# Nanobody variants against a DUF6303 family protein

Target, a DUF6303 family protein: MTTYRVVLAQGPRGNWRLFVALPGRVADWPTEEFAGTAIPSVSARAAALGRLGYRLAAGAFWGWDEDSDTAGGVILLAGAEVQPA

Starting nanobody (numbered sequentially): QVKLEESGGGLVQAGGSLRLSCAASERTLSRHSMAWFRQAPGAEREFVAVITSRGIITYYADSVKGRFTISRDNAKVTVYLQMNNLKREDTAVYFCAVRADIDDYNILTGFGYWGQGTQVTVSS

Co-folded model of the target and the binder:
């Protein structure tokens, strides 16, 4: 069973985007955007994945990380394993 | 002033292994995503692998997935690329990069600091 990485990323204005990293061009990666600045709930992420044609792989869970820029900005990221729904 | 120093390149037979290292000069870079890119003669620079600041998220180019492993040691502010089962197509200059701009959501963009590169040559 082939799995892919899903990333939930906080944007610089606090809004959130979810994307599934696939072979090929980044511009073609399935993507969902969330309204507002609240961390999307696990159920909201699952619904977004479902709209993209994916689901979490069995036993997968979200792991959190962060990223920084040279201006001192910080964003949160989360990753998980998904498979075609 | 940020400096990235790659090491570990060289000549290796097909099927062999190499481990690349890249040490960053600034301790604050331990909070940044880091990546490896490569450029073969006459080709555009291409993405190889990326790792987020605490190592929770990694992503690989399809051509290297299953053969290469990116890792990092934040105490040393160093990123590594373990390259196994090397092929002639892996011959390239390998560049270490640090993500400096987070305005784009995509973890494959925003790389603003680059090393000078280390040559990897895979012979038959």
């Amino acid at each position: 069973m082939t799995t892919y990485r899903v990333v939930l990323a906080q944007g610089p204005r606090g809004n959130w985007r979810l994307f599934v990293a696939l072979p090929g061009r980044v511009a073609d990666w399935p993507t969902e955007e969330f309204a507002g600045t609240a961390i999307p709930s696990v159920s909201a992420r699952a619904a977004a994945l479902g709209r993209l044609g994916y689901r979490l792989a069995a036993g997968a869970f979200w792991g959190w990380d962060e990223d920084s820029d040279t201006a001192g900005g910080v964003i949160l990221l989360a990753g998980a394993e998904v498979q075609p729904a | 002033q940020v400096k990235l120093e790659e090491s570990g390149g060289g000549l290796v037979q097909a099927g062999g292994s190499l481990r690349l290292s890249c040490a960053a000069s600034e301790r604050t870079l331990s909070r940044h995503s880091m990546a490896w890119f490569r450029q073969a003669p006459g080709a555009e620079r291409e993405f190889v692998a990326v790792i987020t600041s605490r190592g929770i998220i990694t992503y690989y180019a399809d051509s290297v997935k299953g053969r290469f492993t990116i890792s990092r040691d934040n105490a040393k502010v160093t990123v590594y690329l373990q390259m196994n089962n090397l092929k002639r197509e892996d011959t390239a200059v390998y560049f270490c990069a640090v993500r400096a701009d987070i305005d784009d959501y995509n973890i494959l963009t925003g790389f603003g600091y680059w090393g000078q590169g280390t040559q990897v040559t895979v012979s038959s």

All structures and binding outcomes here were predicted by computer, not measured.

## p.Ile102Trp

Predicted affinity held steady with p.Ile102Trp in CDR3, so the starting design remained the running best. Isoleucine had lain against target residues Asp67 to Asp69 and Gly73 to Ile75. The larger tryptophan kept Ile75, reached target Ala9 and Leu77, and hydrogen-bonded to the Gln10 backbone, perhaps an even trade.

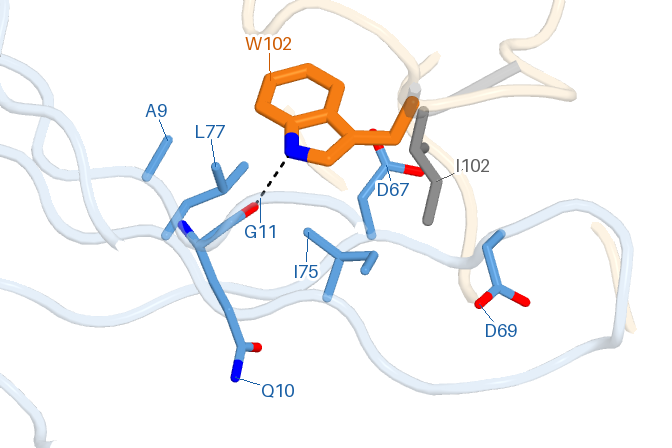
p.Ile102Trp (old side chain gray, new orange) with target Ala9, Gln10, Ile75 and Leu77 (blue). In every panel, a dashed line is a polar contact in that particular model; only those that persist from model to model count as bonds in the text.

## p.Tyr105Ala

The CDR3 change p.Tyr105Ala made little difference to predicted binding. Tyrosine had covered target Ala9 to Gly11 and Asn15 to Arg17, with a hydrogen bond to Asn15, whereas alanine only grazed the area. In this arrangement, the ring apparently added little.

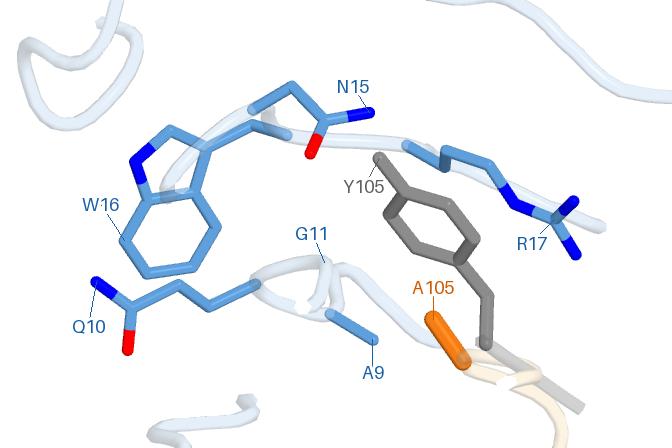
p.Tyr105Ala beside target Ala9 to Gly11 and Asn15 to Arg17.

## p.Tyr105His

With p.Tyr105His, predicted affinity fell. Histidine exchanged the broad tyrosine footprint for contact and a hydrogen bond with target Arg17 alone. Since alanine was tolerated, lost packing is an insufficient explanation; the polar ring may have carried its own cost.

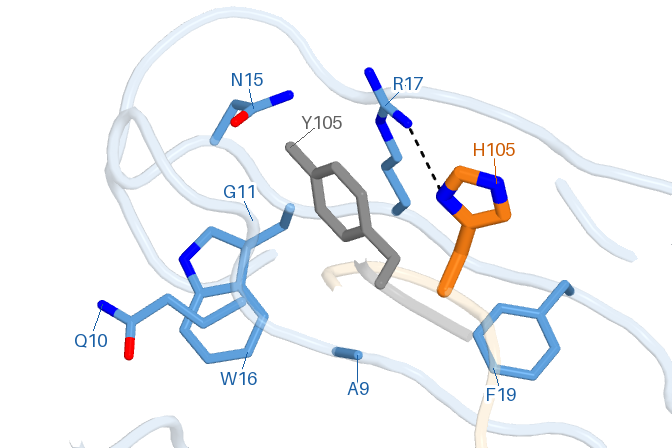
p.Tyr105His near target Asn15, Arg17 and Phe19.

## p.Arg99Gly + p.Leu108Ala

Together, p.Arg99Gly + p.Leu108Ala were predicted to diminish binding greatly. CDR3 lost the salt bridge from Arg99 to target Asp67 and most of the hydrophobic contact of Leu108 with target Val26 and Trp29. The binder also shifted on the target. Either change, or both, could have been responsible.

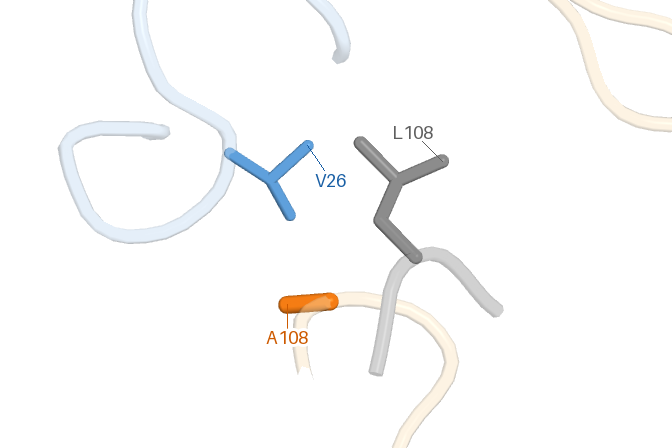
p.Leu108Ala near target Val26, with the old binder overlaid on the new pose.

## p.Arg31Asn + p.Ala100Tyr

Predicted affinity dropped with p.Arg31Asn + p.Ala100Tyr. In CDR1, Asn31 kept the backbone pairing with target Ser68 but lost a further hydrogen bond to it. In CDR3, Tyr100 kept the backbone bond to target Thr70 and added packing there, while binder Ile102 drew away from target Asp67 and Ser68. A looser hold on this strand may explain the result, though neither change was tested alone.

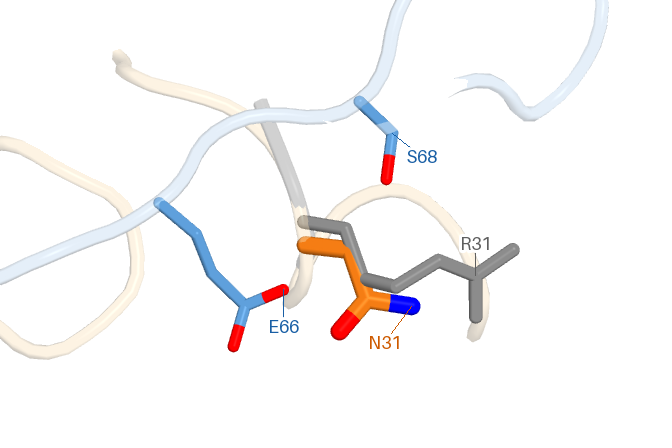
p.Arg31Asn beside target Glu66 and Ser68.

## p.His32Asn + p.Thr52Phe

The variant p.His32Asn + p.Thr52Phe left predicted binding much as it was. In CDR1, Asn32 still bonded to the target Ser68 backbone but no longer reached Asp69 or Thr70. In CDR2, Phe52 gave up threonine's hydrogen bond to target Asp65 and extended its packing to Asp67. New backbone bonds from binder Ser53 may have offset the losses.

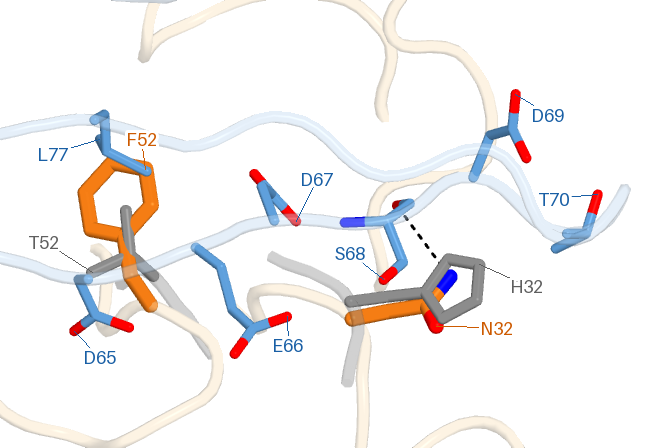
p.His32Asn + p.Thr52Phe along target Asp65 to Thr70 and Leu77.

## p.Ile56Leu

Modelled affinity fell sharply with p.Ile56Leu in CDR2. Isoleucine had rested on target Gly63, Trp64 and Asp65. Leucine lost Gly63, although its backbone still bonded to Asp65 and now also to target Arg5. The β-branched shape may fit this strand better, but the contacts hardly explain so large an effect.

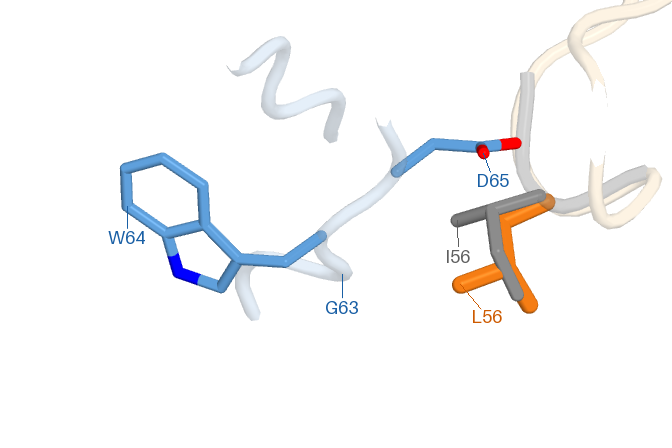
p.Ile56Leu against target Gly63, Trp64 and Asp65.

## p.Ser33Ala + p.Ile102Thr

Combining p.Ser33Ala + p.Ile102Thr was predicted to diminish binding. In CDR1, Ala33 lacked the hydroxyl that had bonded to target Asp67. Binder Thr102 gained a hydrogen bond to target Asp69, but its packing shrank to Asp69 and Ile75. This variant alone could not separate the two effects.

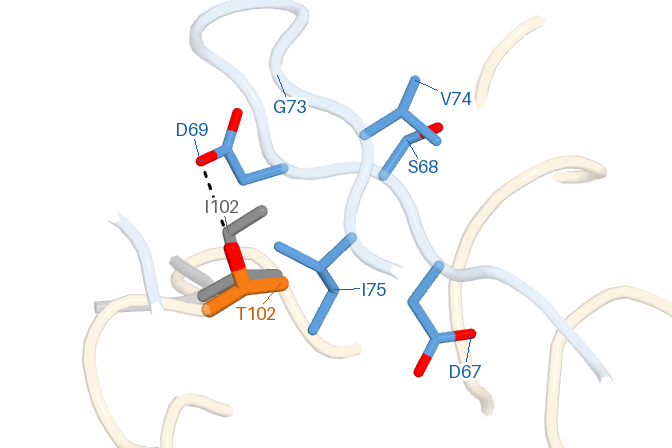
p.Ile102Thr with target Asp67 to Asp69 and Gly73 to Ile75.

## p.Ser33Ala

On its own, p.Ser33Ala also lowered predicted affinity. The backbone hydrogen bond to target Asp67 survived, but the side-chain bond disappeared. A hydroxyl is a good donor to a carboxylate, and its removal probably left Asp67 less well satisfied.

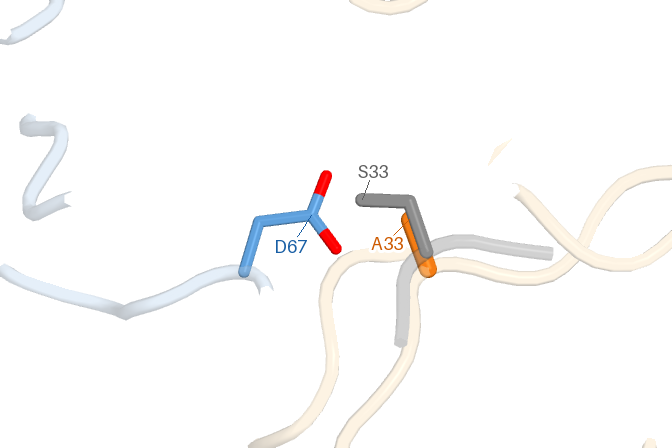
p.Ser33Ala facing target Asp67.

## p.Arg54Lys

Predicted binding was essentially unchanged by p.Arg54Lys in CDR2. Lysine, also long and positively charged, preserved both the packing against target Asp65 and the backbone hydrogen bond to it. Arginine's guanidinium group seemed dispensable.

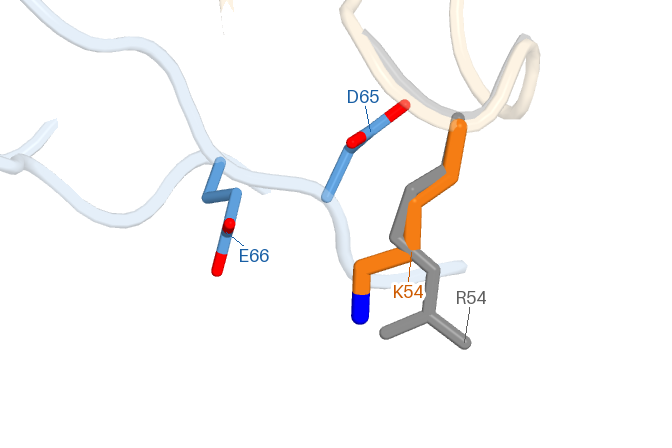
p.Arg54Lys beside target Asp65 and Glu66.

## p.Ser33Thr

With p.Ser33Thr, expected affinity stayed level. Threonine retained both the backbone and side-chain hydrogen bonds to target Asp67. Set beside the alanine result, this suggested that the hydroxyl mattered and that there was room for an extra methyl group.

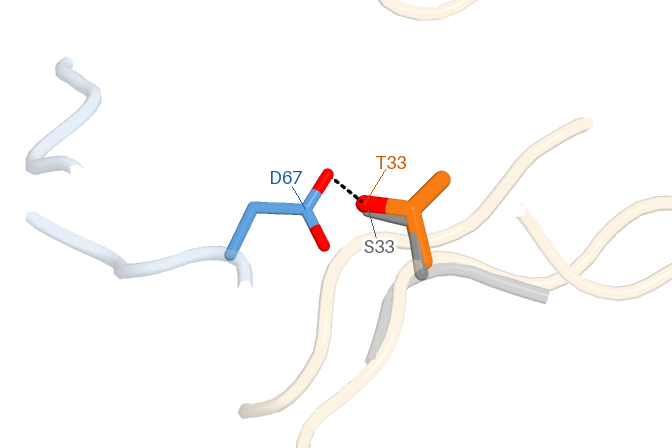
p.Ser33Thr facing target Asp67.

## p.Ile102Thr

Alone, p.Ile102Thr had no appreciable effect on predicted binding. The smaller threonine touched only target Asp67 and Ile75, so isoleucine's wider contact appeared unnecessary. This pointed to p.Ser33Ala as the likely cause of the decline when the two were paired.

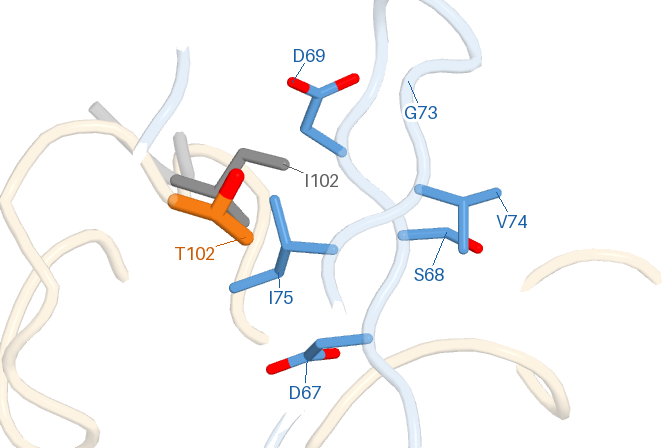
p.Ile102Thr near target Asp67, Asp69 and Ile75.

## p.Ile56Gln + p.Tyr113Lys

Predicted affinity fell steeply with p.Ile56Gln + p.Tyr113Lys. Like leucine, binder Gln56 kept target Trp64 and Asp65 but lost Gly63. At the end of CDR3, Lys113 gave up the contact that tyrosine had made with target Thr70. The earlier leucine result cast suspicion on position 56, but a contribution from position 113 remained possible.

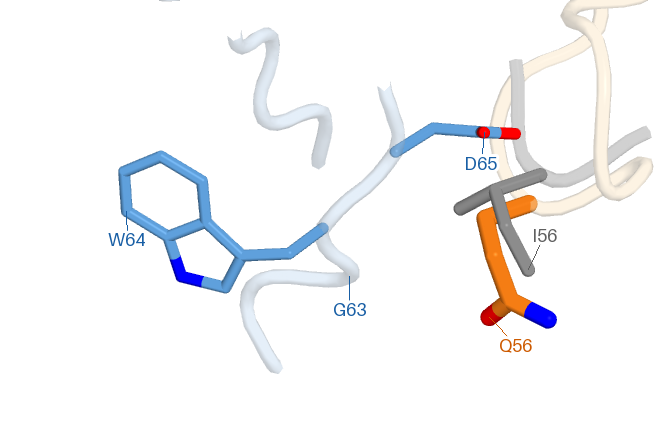
p.Ile56Gln against target Gly63, Trp64 and Asp65.

## p.Tyr59Thr + p.Tyr105Ile

The pair p.Tyr59Thr + p.Tyr105Ile was predicted to diminish binding, leaving the starting design as the running best. In CDR2, Tyr59 had leaned on target Ala21 and Trp29, whereas threonine met Arg5 instead. Binder Ile105 only brushed target Pro12 and Arg17. Because position 105 had tolerated alanine but not histidine, the loss could not be assigned to either change.

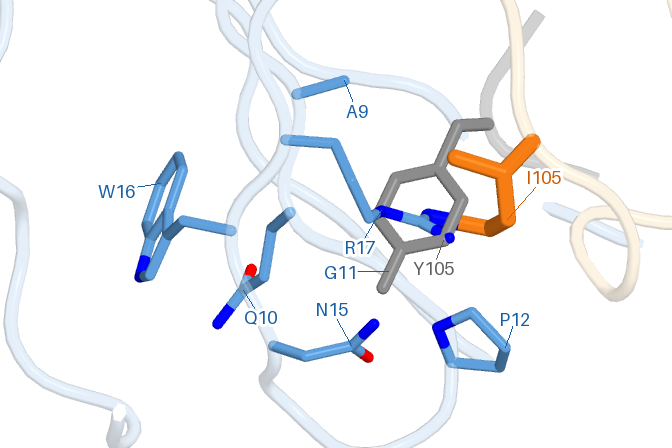
p.Tyr105Ile near target Ala9 to Pro12 and Asn15 to Arg17.

## p.Arg99Lys

The CDR3 change p.Arg99Lys was predicted to boost binding and became the running best. Lysine rested against target Asp67 without arginine's salt bridge. Meanwhile, binder Tyr105 lost contact with target Gln10 and Gly11 and its bond to Asn15, instead hydrogen-bonding to Asp67 and, through its backbone, to Arg17. The slimmer lysine may have let the tyrosine share Asp67 while keeping a positive charge nearby.

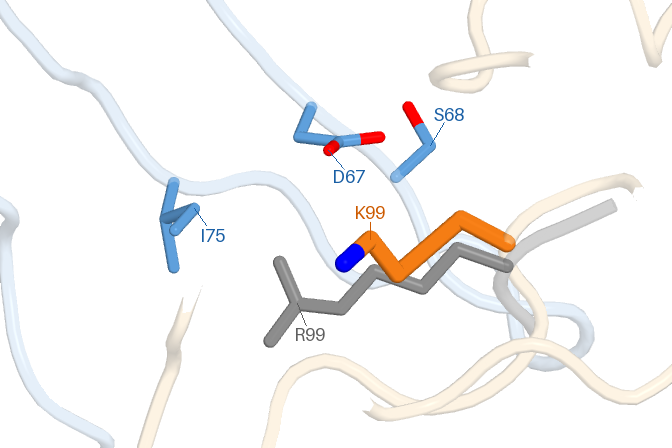
p.Arg99Lys with target Asp67, Ser68 and Ile75.

## p.Asn106Gly

Added to the Lys99 design, p.Asn106Gly caused a large fall in predicted affinity. This CDR3 asparagine had sat against target Val26 and Trp29, while glycine made no lasting contact. Binder Tyr105 also lost its new bonds to target Arg17 and Asp67, although Lys99 formed a salt bridge with the latter. Lost packing and a more flexible loop may both have contributed.

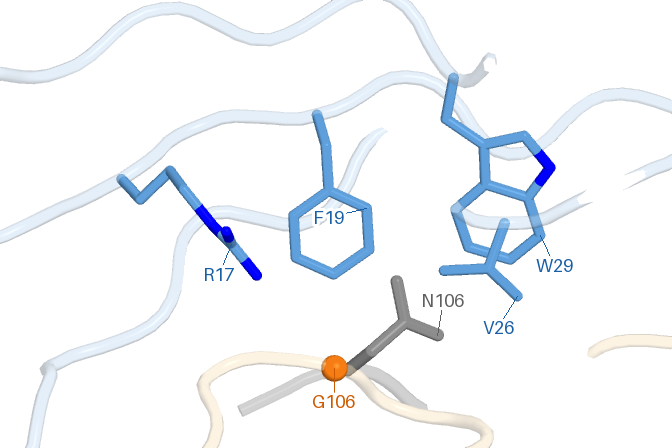
p.Asn106Gly near target Arg17, Phe19, Val26 and Trp29.

## p.Ser53Arg + p.Asn106Tyr

Predicted affinity rose with p.Ser53Arg + p.Asn106Tyr, and both joined Lys99 in the running best. In CDR2, Arg53 replaced serine's hydrogen bonds to target Asp65 and the Glu66 backbone with a salt bridge to Glu66. Binder Tyr106 kept target Val26 and Trp29, spread onto Arg17 and Phe19, and hydrogen-bonded to target Thr31. Binder Asp104 also gained a salt bridge to target Arg17. A cation plausibly suited the acidic strand, and a ring the aromatic patch, but their shares were not separated.

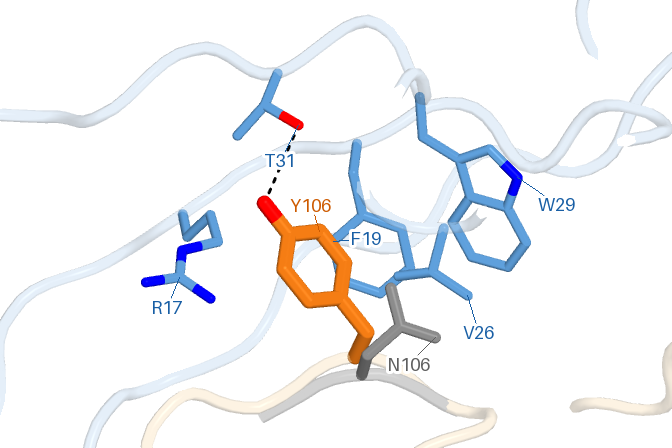
p.Asn106Tyr among target Arg17, Phe19, Val26, Trp29 and Thr31.

## p.Ile107Leu

On that background, p.Ile107Leu in CDR3 was predicted to boost binding and was kept. Isoleucine had touched target Phe19 and Trp29; leucine kept Phe19 and exchanged Trp29 for Val7. Binder Ile57 also gained target Arg5 and Val7 while leaving Ala78. Branching farther from the backbone may have fitted this hydrophobic strand surface more closely.

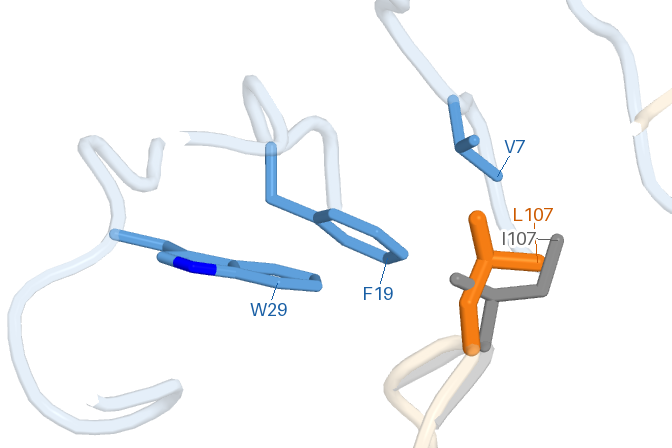
p.Ile107Leu with target Val7, Phe19 and Trp29.

## p.Ser53Arg + p.Arg99Lys + p.Asn106Tyr + p.Ile107Leu

The best design overall carried these four changes. Its predicted binding was far stronger than that of the starting nanobody, and its interface was modelled with confidence.

Final sequence: QVKLEESGGGLVQAGGSLRLSCAASERTLSRHSMAWFRQAPGAEREFVAVITRRGIITYYADSVKGRFTISRDNAKVTVYLQMNNLKREDTAVYFCAVKADIDDYYLLTGFGYWGQGTQVTVSS

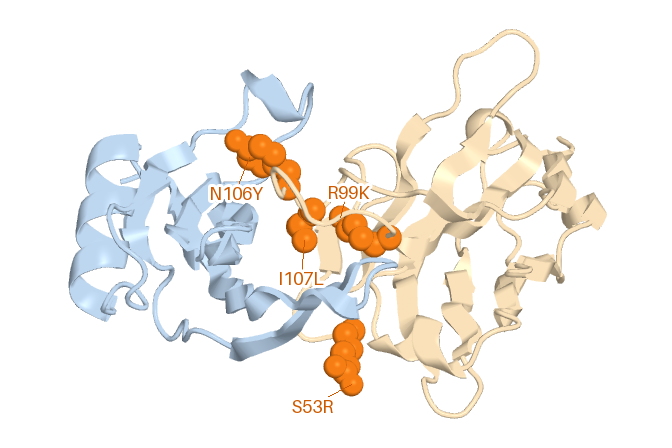
The final complex, with the target pale blue, the binder pale orange and the changed side chains as orange spheres.

## What this target wants from a binder

Along the target's acidic strand, Gly63 to Asp69, the predictions favored a binder with isoleucine at 56, a small hydroxyl side chain at 33 and lysine over arginine at 99. Binder Arg53, facing target Glu66, was favored in combination with Tyr106.

On the hydrophobic surface of target Val7, Phe19, Val26 and Trp29, they favored substantial CDR3 side chains: aromatic Tyr106 and aliphatic Leu107, alongside the retained Leu108. Binder position 102 accepted both larger and smaller residues, and 54 accepted lysine. Position 105 tolerated alanine, but this was tested only before Tyr105 moved toward target Asp67.

The predictions argued against leucine at 56, alanine at 33, histidine at 105 and glycine at 106. They also disfavored the pairs Gly99 with Ala108, Gln56 with Lys113, Asn31 with Tyr100, and Thr59 with Ile105. Shape seemed to matter as much as chemical class, since the same isoleucine-to-leucine change sharply lowered predicted affinity at 56 and raised it at 107.